# Shaping a nanobody against an archaeal zinc ribbon protein

A phenylalanine projecting from a helix marks this site on a putative zinc ribbon domain-containing protein from Archaea. Around it lie a second phenylalanine, two cysteines, a methionine and several charged residues. The binder was a 117-residue nanobody, numbered here sequentially rather than by an antibody scheme.

Target sequence: MEGNPCESCNRPMHSEKNHGGGFAGNPYCDFCTDGDGNLNSFEEIRKGMVDFAVSRDDIGTREAQEVANQHLRKMPAWRHLYEAE

Starting nanobody: QVQLAESGGGLVQPGGSLRLSCSASGGIDIFLLVGWYRQAPGKQRELVASIKLRNPVTTNYADSVKGRFTISRDNVEKRVYLEMNNLKPEDTAVYYCNAEHYNYEYWGQGTQVTVSS

Backbone model:
């Protein structure tokens, strides 16, 4: 059983197809990668999380950005972007 | 909060058909993955079918339903459907809609499907 969380978004990956490109060695999930398994841009992934939080929680964009940032600053793929500031 | 709603369950004879529908309060298309699970009394909940809604759009089916069930989406009505054909008594279960967006996961309350003479 492979339940390791995606290093980009923390989604649990339980099967080979949950991994980017369908490769079980990929630390990123298929939501966070393109069809070849390459990690999408930070801005693209953050935008997806922000838009979802706005729709889900009926909150403003500024608050949704804070929620997304709180999550993403913990992720191995993205924490370096927050440390540079 | 997002609320998922299932409809289309009911009682049907063996060999019959039903179409289940799943909707969400913000539109089902806000999710990346939508799936149908089922749970019969005394059994574990199991995946029946799933559809990834983009990047790319793909479907997945449990072996027990391949060729009989079809999962699909309607971009206009913002719904995901499970078309169930050639129903068998072993398909009797509560069917649940599940939706995922990155690390977020939501479940509906379930709709009963009963296949019986």
């Amino acid at each position: 059983m492979e339940g390791n969380p995606c290093e980009s978004c923390n989604r649990p990956m339980h099967s080979e197809k949950n991994h980017g490109g369908g490769f079980a060695g990929n630390p990123y999930c298929d939501f966070c990668t393109d069809g070849d398994g390459n990690l999408n841009s930070f801005e693209e992934i953050r935008k997806g999380m922000v838009d979802f939080a706005v729709s889900r929680d009926d909150i403003g964009t500024r608050e949704a950005q804070e929620v997304a940032n709180q999550h993403l600053r913990k992720m191995p793929a993205w924490r370096h972007l927050y440390e540079a500031e | 909060q997002v609320q998922l709603a299932e409809s289309g369950g009911g009682l049907v004879q063996p060999g019959g058909s039903l179409r289940l529908s799943c909707s969400a309060s913000g539109g089902i298309d806000i999710f990346l993955l939508v799936g149908w699970y089922r749970q019969a009394p005394g059994k574990q909940r199991e995946l029946v079918a799933s559809i990834k809604l983009r990047n790319p759009v793909t479907t997945n089916y449990a072996d027990s339903v391949k060729g009989r069930f079809t999962i699909s989406r309607d971009n206009v009505e913002k719904r995901v459907y499970l078309e169930m054909n050639n129903l068998k008594p072993e398909d009797t279960a509560v069917y649940y809609c599940n939706a995922e967006h990155y690390n977020y996961e939501y479940w509906g309350q379930g709709t009963q499907v009963t296949v019986s003479s």

All structures and effects below come from computational prediction, and real binding may differ. Each step altered the working design, meaning the best one so far. Residues belong to the binder unless labelled as the target's.

## Step 1: F31Y and L32V

In CDR1, F31 lay against target F52 and L32 against target F31. With F31Y and L32V, engagement likely remained steady, so the starting design stayed. Both replacements kept their partners, suggesting room for conservative changes, while a hydrogen bond to target R56 passed from Y104 to Y106.

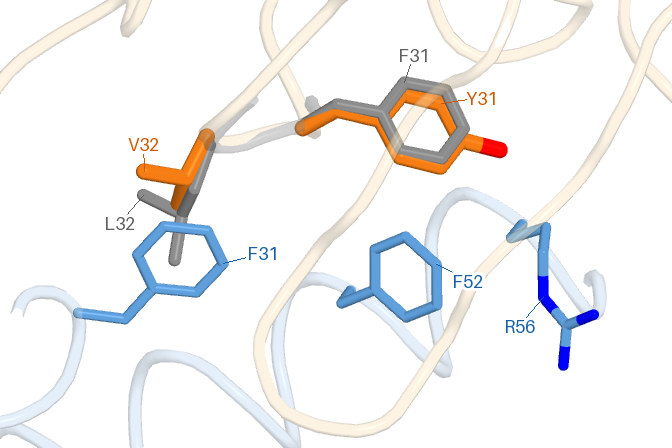
F31Y and L32V near target F31, F52 and R56, with old side chains gray, new ones orange and target residues blue. Only one of the repeated predictions is pictured each time, with dashes for its possible hydrogen bonds; a bond that most other predictions lack is treated as absent in the text.

## Step 2: L32W and N103K

L32 touched target F31, while N103 in CDR3 only grazed target C9, N10, R11, M49 and H71. The predicted outcome of L32W with N103K was a loss, and the pair was dropped. No reliable binding arrangement emerged. Tryptophan may have been too bulky, or lysine repelled by target R11.

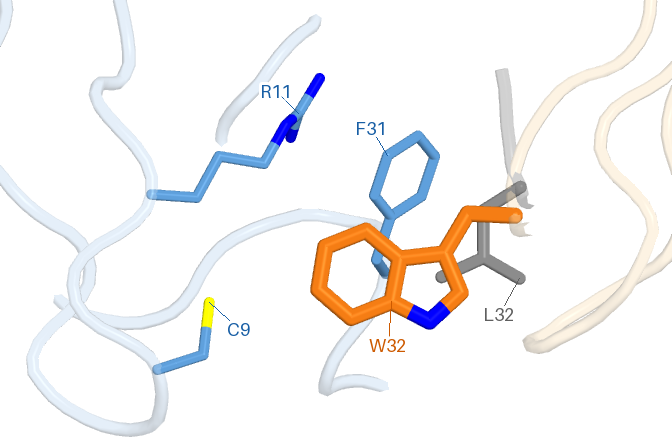
L32W beside target C9, R11 and F31.

## Step 3: L32P and E100L

L32 and CDR3's E100 both contacted target F31, and E100 formed a salt bridge with target R11. Bearing L32P and E100L, the binder was predicted to bind less strongly and was set aside. Its placement was uncertain, but leucine cannot pair with a charge, and proline may have distorted CDR1.

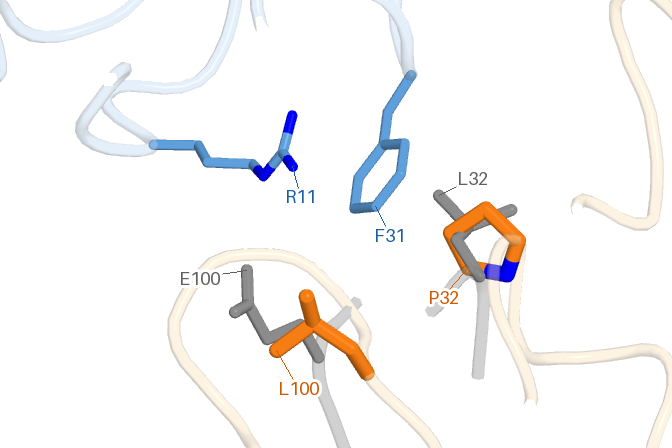
E100L and L32P beside target R11 and F31.

## Step 4: Y102I and Y106L

In CDR3, Y102 nestled among target C9, F31, C32, G48 and M49, while Y106 rested on target F52 and R56. Computed binding strength with Y102I and Y106L seemed lower, and neither was kept. The complex was poorly defined; smaller aliphatic side chains perhaps covered less surface than the rings.

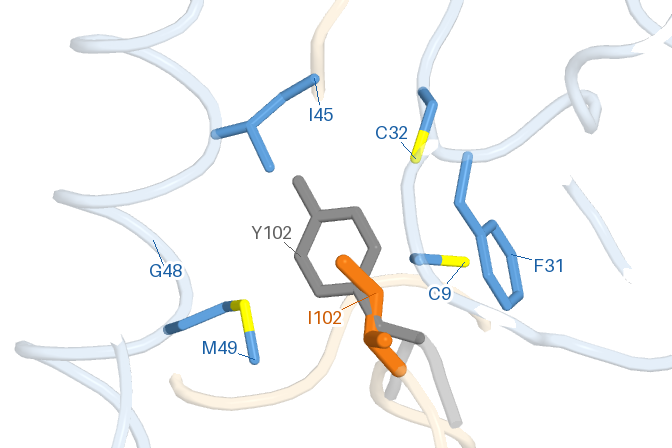
Y102I with target C9, F31, C32, I45, G48 and M49.

## Step 5: N55R and N103H

N55 in CDR2 brushed target D30, and N103 sat loosely near target N10, M49 and H71. The modelled complex bearing N55R and N103H was tighter, and this became the working design. R55 formed a salt bridge with target E44. H103 packed against target N10, M49 and H71 and hydrogen-bonded to the last. Either gain could have outweighed Y106 leaving target F52.

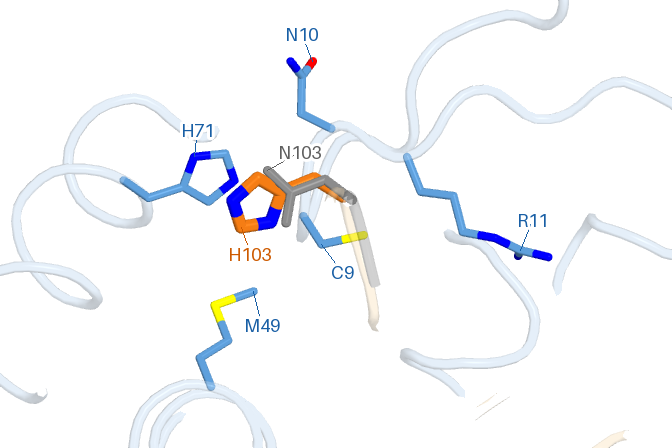
N103H among target C9, N10, R11, M49 and H71.

## Step 6: L32V and Y106I

L32 still touched target F31, and Y106 now hydrogen-bonded to target R56. According to the prediction, L32V and Y106I made the binder much worse at holding the target, and both were discarded. No dependable structure resulted. Since valine had been tolerated in step 1, suspicion fell on isoleucine, which lacks tyrosine's ring and hydroxyl.

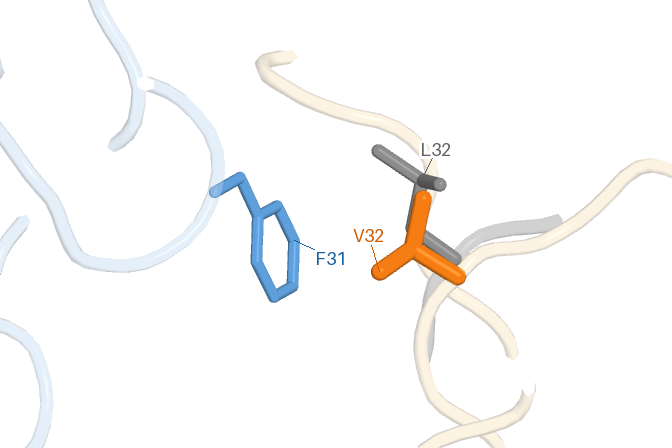
L32V beside target F31.

## Step 7: L33F and Y104R

L33 in CDR1 met target F31, and Y104 in CDR3 lay across target F52 and R56. With L33F and Y104R, engagement likely intensified, and both were carried forward. F33 kept its partner. R104 stayed against target F52 and added a salt bridge to target D57, plausibly because arginine combines a long packing surface with a charged tip. S25 and I30 also reached target R56, and Y106 regained target F52, though Y102 left target G48.

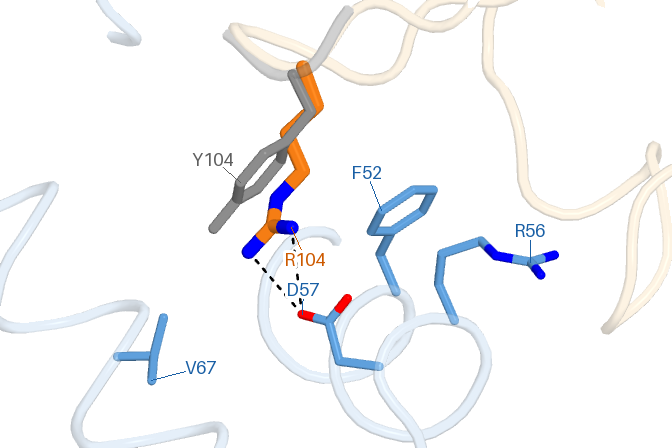
Y104R with target F52, R56, D57 and V67.

## Step 8: I30A and Y102Q

I30 in CDR1 leaned on target F52 and R56, while Y102 contacted target C9, F31, C32, I45 and M49. The expected outcome of I30A with Y102Q was a large loss, and the working design stood. The variant could not be placed convincingly, perhaps because both changes removed hydrophobic bulk.

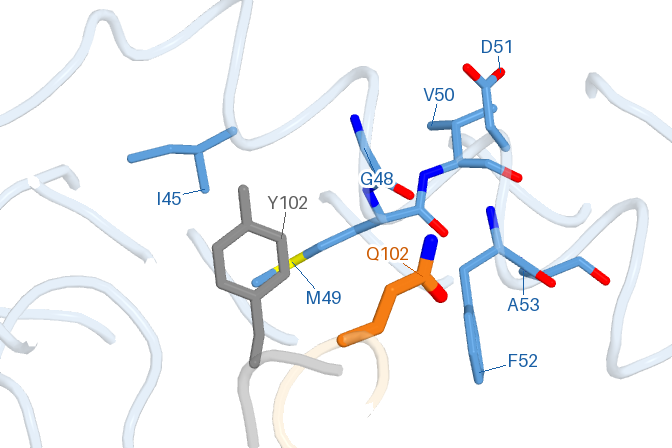
Y102Q, laid onto the earlier design's pose, near target I45, G48, M49 and F52.

## Step 9: K52T and R104H

K52 in CDR2 paired with target D30, while R104 paired with target D57 and touched target F52. Bearing K52T and R104H, the binder was predicted to bind far less strongly and was abandoned. Its position was unresolved, but these shorter, largely uncharged replacements probably sacrificed both salt bridges.

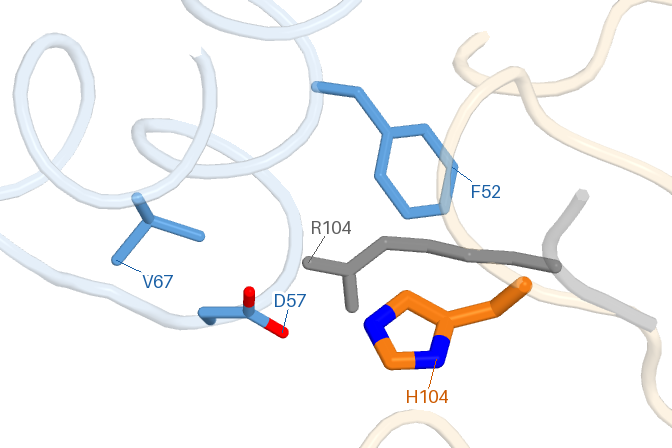
R104H, laid onto the earlier design's pose, near target F52, D57 and V67.

## Step 10: R55N and H103N

R55 paired with target E44, and H103 engaged target N10, M49 and H71. Computed binding strength with R55N and H103N, restoring both asparagines, seemed lower, so R55 and H103 stayed. N55 merely skimmed the target, and N103 settled against target N10 and R11. New contacts from K52 and N60 apparently could not offset the lost bonds and packing.

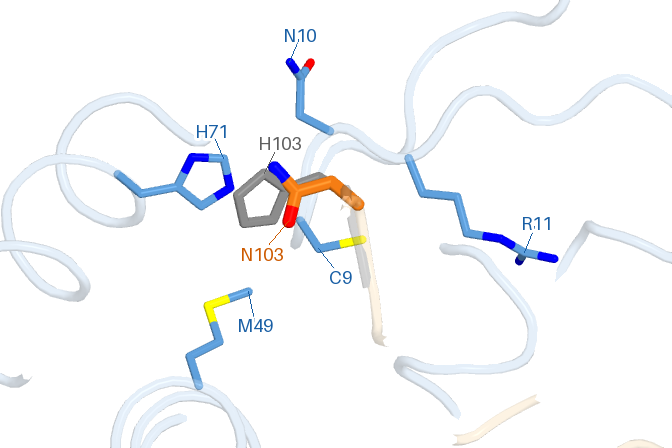
H103N among target C9, N10, R11, M49 and H71.

## Step 11: I30N and F33Y

I30 touched target F52 and R56, and F33 touched target F31. The modelled complex bearing I30N and F33Y was about as tight as before, leaving the working design unchanged. Y33 kept its partner, and N30 stayed on target F52. A new hydrogen bond from N30 to target S55 may have balanced the contacts that residues 25 and 30 lost with target R56.

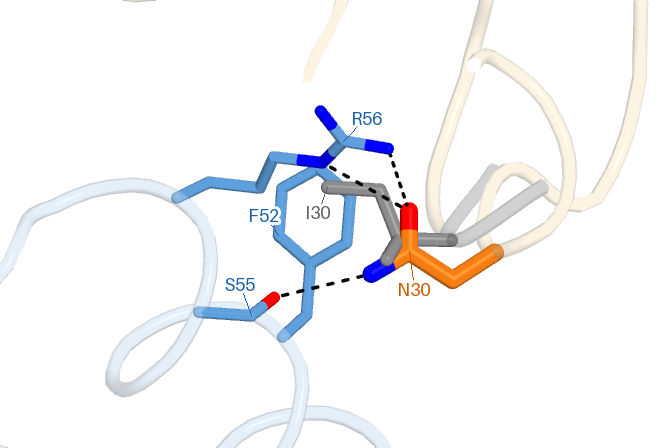
I30N beside target F52, S55 and R56.

## Step 12: E100D and Y102M

E100 linked target R11 and F31, next to the hydrophobic pocket holding Y102. According to the prediction, E100D and Y102M made the binder much worse at holding the target, and neither was retained. No trustworthy contacts emerged. Aspartate may have fallen short of the arginine, or flexible methionine may have filled the pocket poorly.

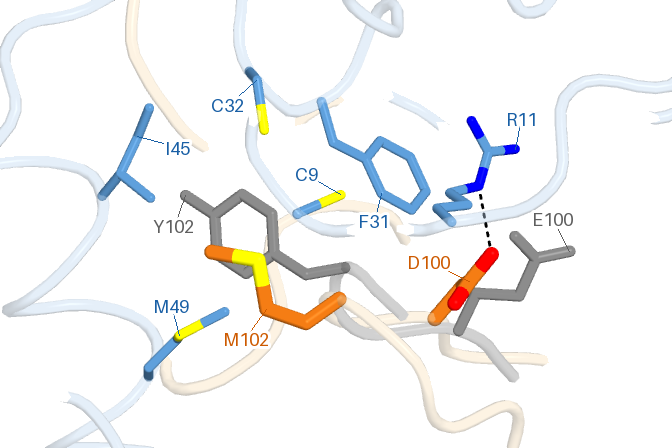
Y102M and E100D with target C9, R11, F31, C32, I45 and M49.

## Step 13: Y102Q and R104N

Y102 occupied its pocket, and R104 spanned target F52 and D57. With Y102Q and R104N, engagement likely faded sharply, and the pair was rejected. The binding mode was unclear, but two neutral amides presumably could not supply the aromatic surface and positive charge removed.

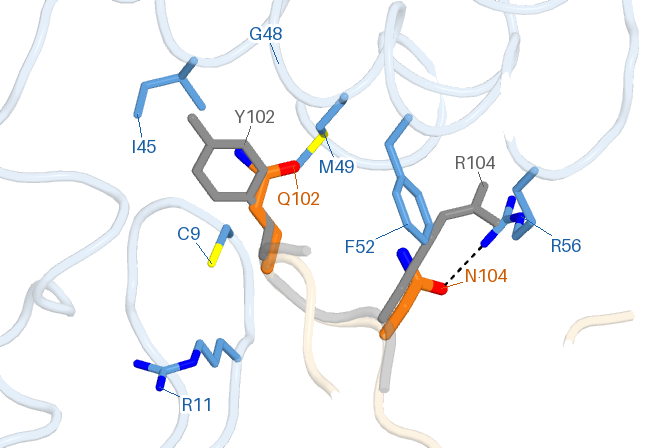
Y102Q and R104N with target C9, R11, I45, M49, F52 and R56.

## Step 14: R55H and Y102H

R55 reached target E44, and Y102 lay between target F31 and M49. The predicted outcome of R55H with Y102H was a large loss, so neither was adopted. The model found no firm placement. Histidine is aromatic, but was perhaps too small and polar for the pocket.

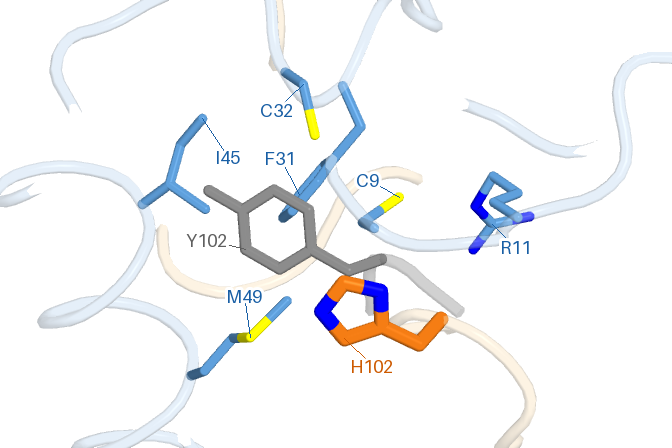
Y102H with target C9, R11, F31, C32, I45 and M49.

## Step 15: G27F and Y106P

G27 in CDR1 had no persistent target contact, while Y106 rested on target F52. Bearing G27F and Y106P, the binder was expected to bind far less strongly and was set aside. Without a credible complex, the cause stayed open; replacing a glycine or introducing a proline could each have strained a loop.

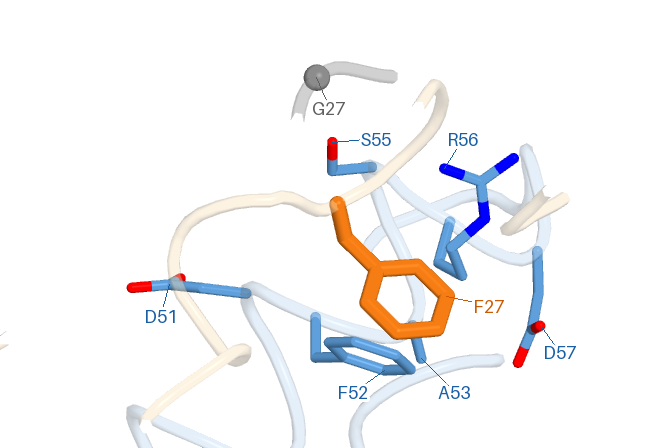
G27F, laid onto the earlier design's pose, near target D51, F52, S55 and R56.

## Step 16: F33M and R54P

F33 touched target F31, whereas R54 in CDR2 had no lasting partner. Computed binding strength with F33M and R54P seemed higher, and this became the working design. M33 kept the contact, and P54 stayed clear of the target. The G27 backbone hydrogen-bonded to target R56, H101 packed against target G48, and framework N60 against target K17. However, S25 lost its hydrogen bond and R55 its salt bridge. These exchanges did not clearly explain the gain; proline may have stiffened CDR2.

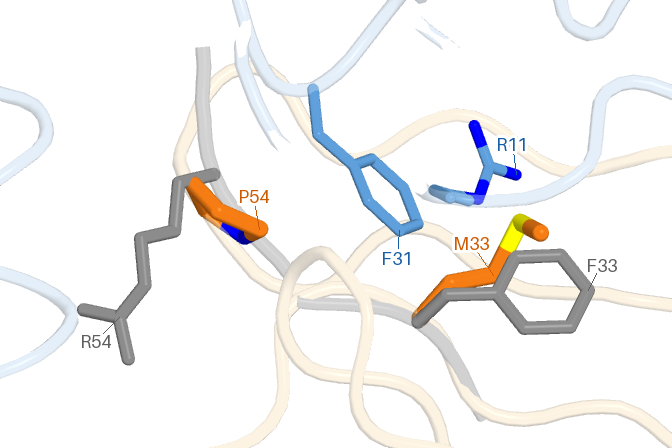
F33M and R54P, shown with target R11 and F31.

## Step 17: G26P and D29N

In CDR1, the G26 backbone hydrogen-bonded to target R56, which D29 only grazed. The modelled complex bearing G26P and D29N was much looser, and both changes were discarded. Its geometry was uncertain. Proline may have bent the backbone away, while asparagine removed a negative charge near the arginine.

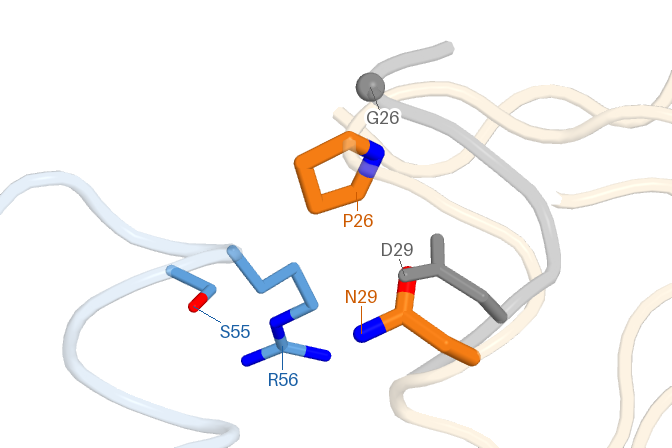
G26P and D29N beside target S55 and R56.

## What this target wants from a binder

The best design came from step 16 and differed from the start by L33M, R54P, N55R, N103H and Y104R. It was predicted to bind far better, with a confidently modelled interface.

Final nanobody: QVQLAESGGGLVQPGGSLRLSCSASGGIDIFLMVGWYRQAPGKQRELVASIKLPRPVTTNYADSVKGRFTISRDNVEKRVYLEMNNLKPEDTAVYYCNAEHYHREYWGQGTQVTVSS

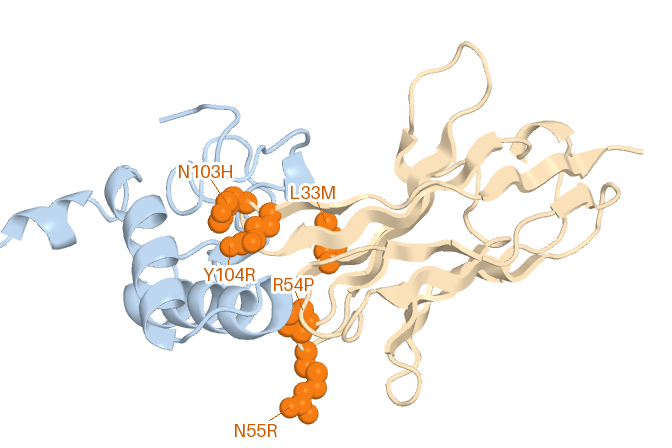
The final complex, with target pale blue, binder pale orange and side chains differing from the start as orange spheres.

The predictions favored a hydrophobic center. Y102 filled the pocket formed by target C9, F31, C32, I45, G48 and M49. I30, F31, H101 and Y106 surrounded target F52, while L32 and M33 covered target F31. Position 33 accepted several large side chains, and position 30 tolerated asparagine.

Around that center, they favored long, complementary charges: K52 for target D30, E100 for target R11 and R104 for target D57. H103 combined packing with a hydrogen bond to target H71, and the backbones of G26 and G27 engaged target R56. The R55 salt bridge appeared dispensable.

They argued against replacing Y102 or Y106, shortening or neutralizing the three retained salt-bridging residues, and altering those two glycines. Because changes always came in pairs, each preference remains an inference.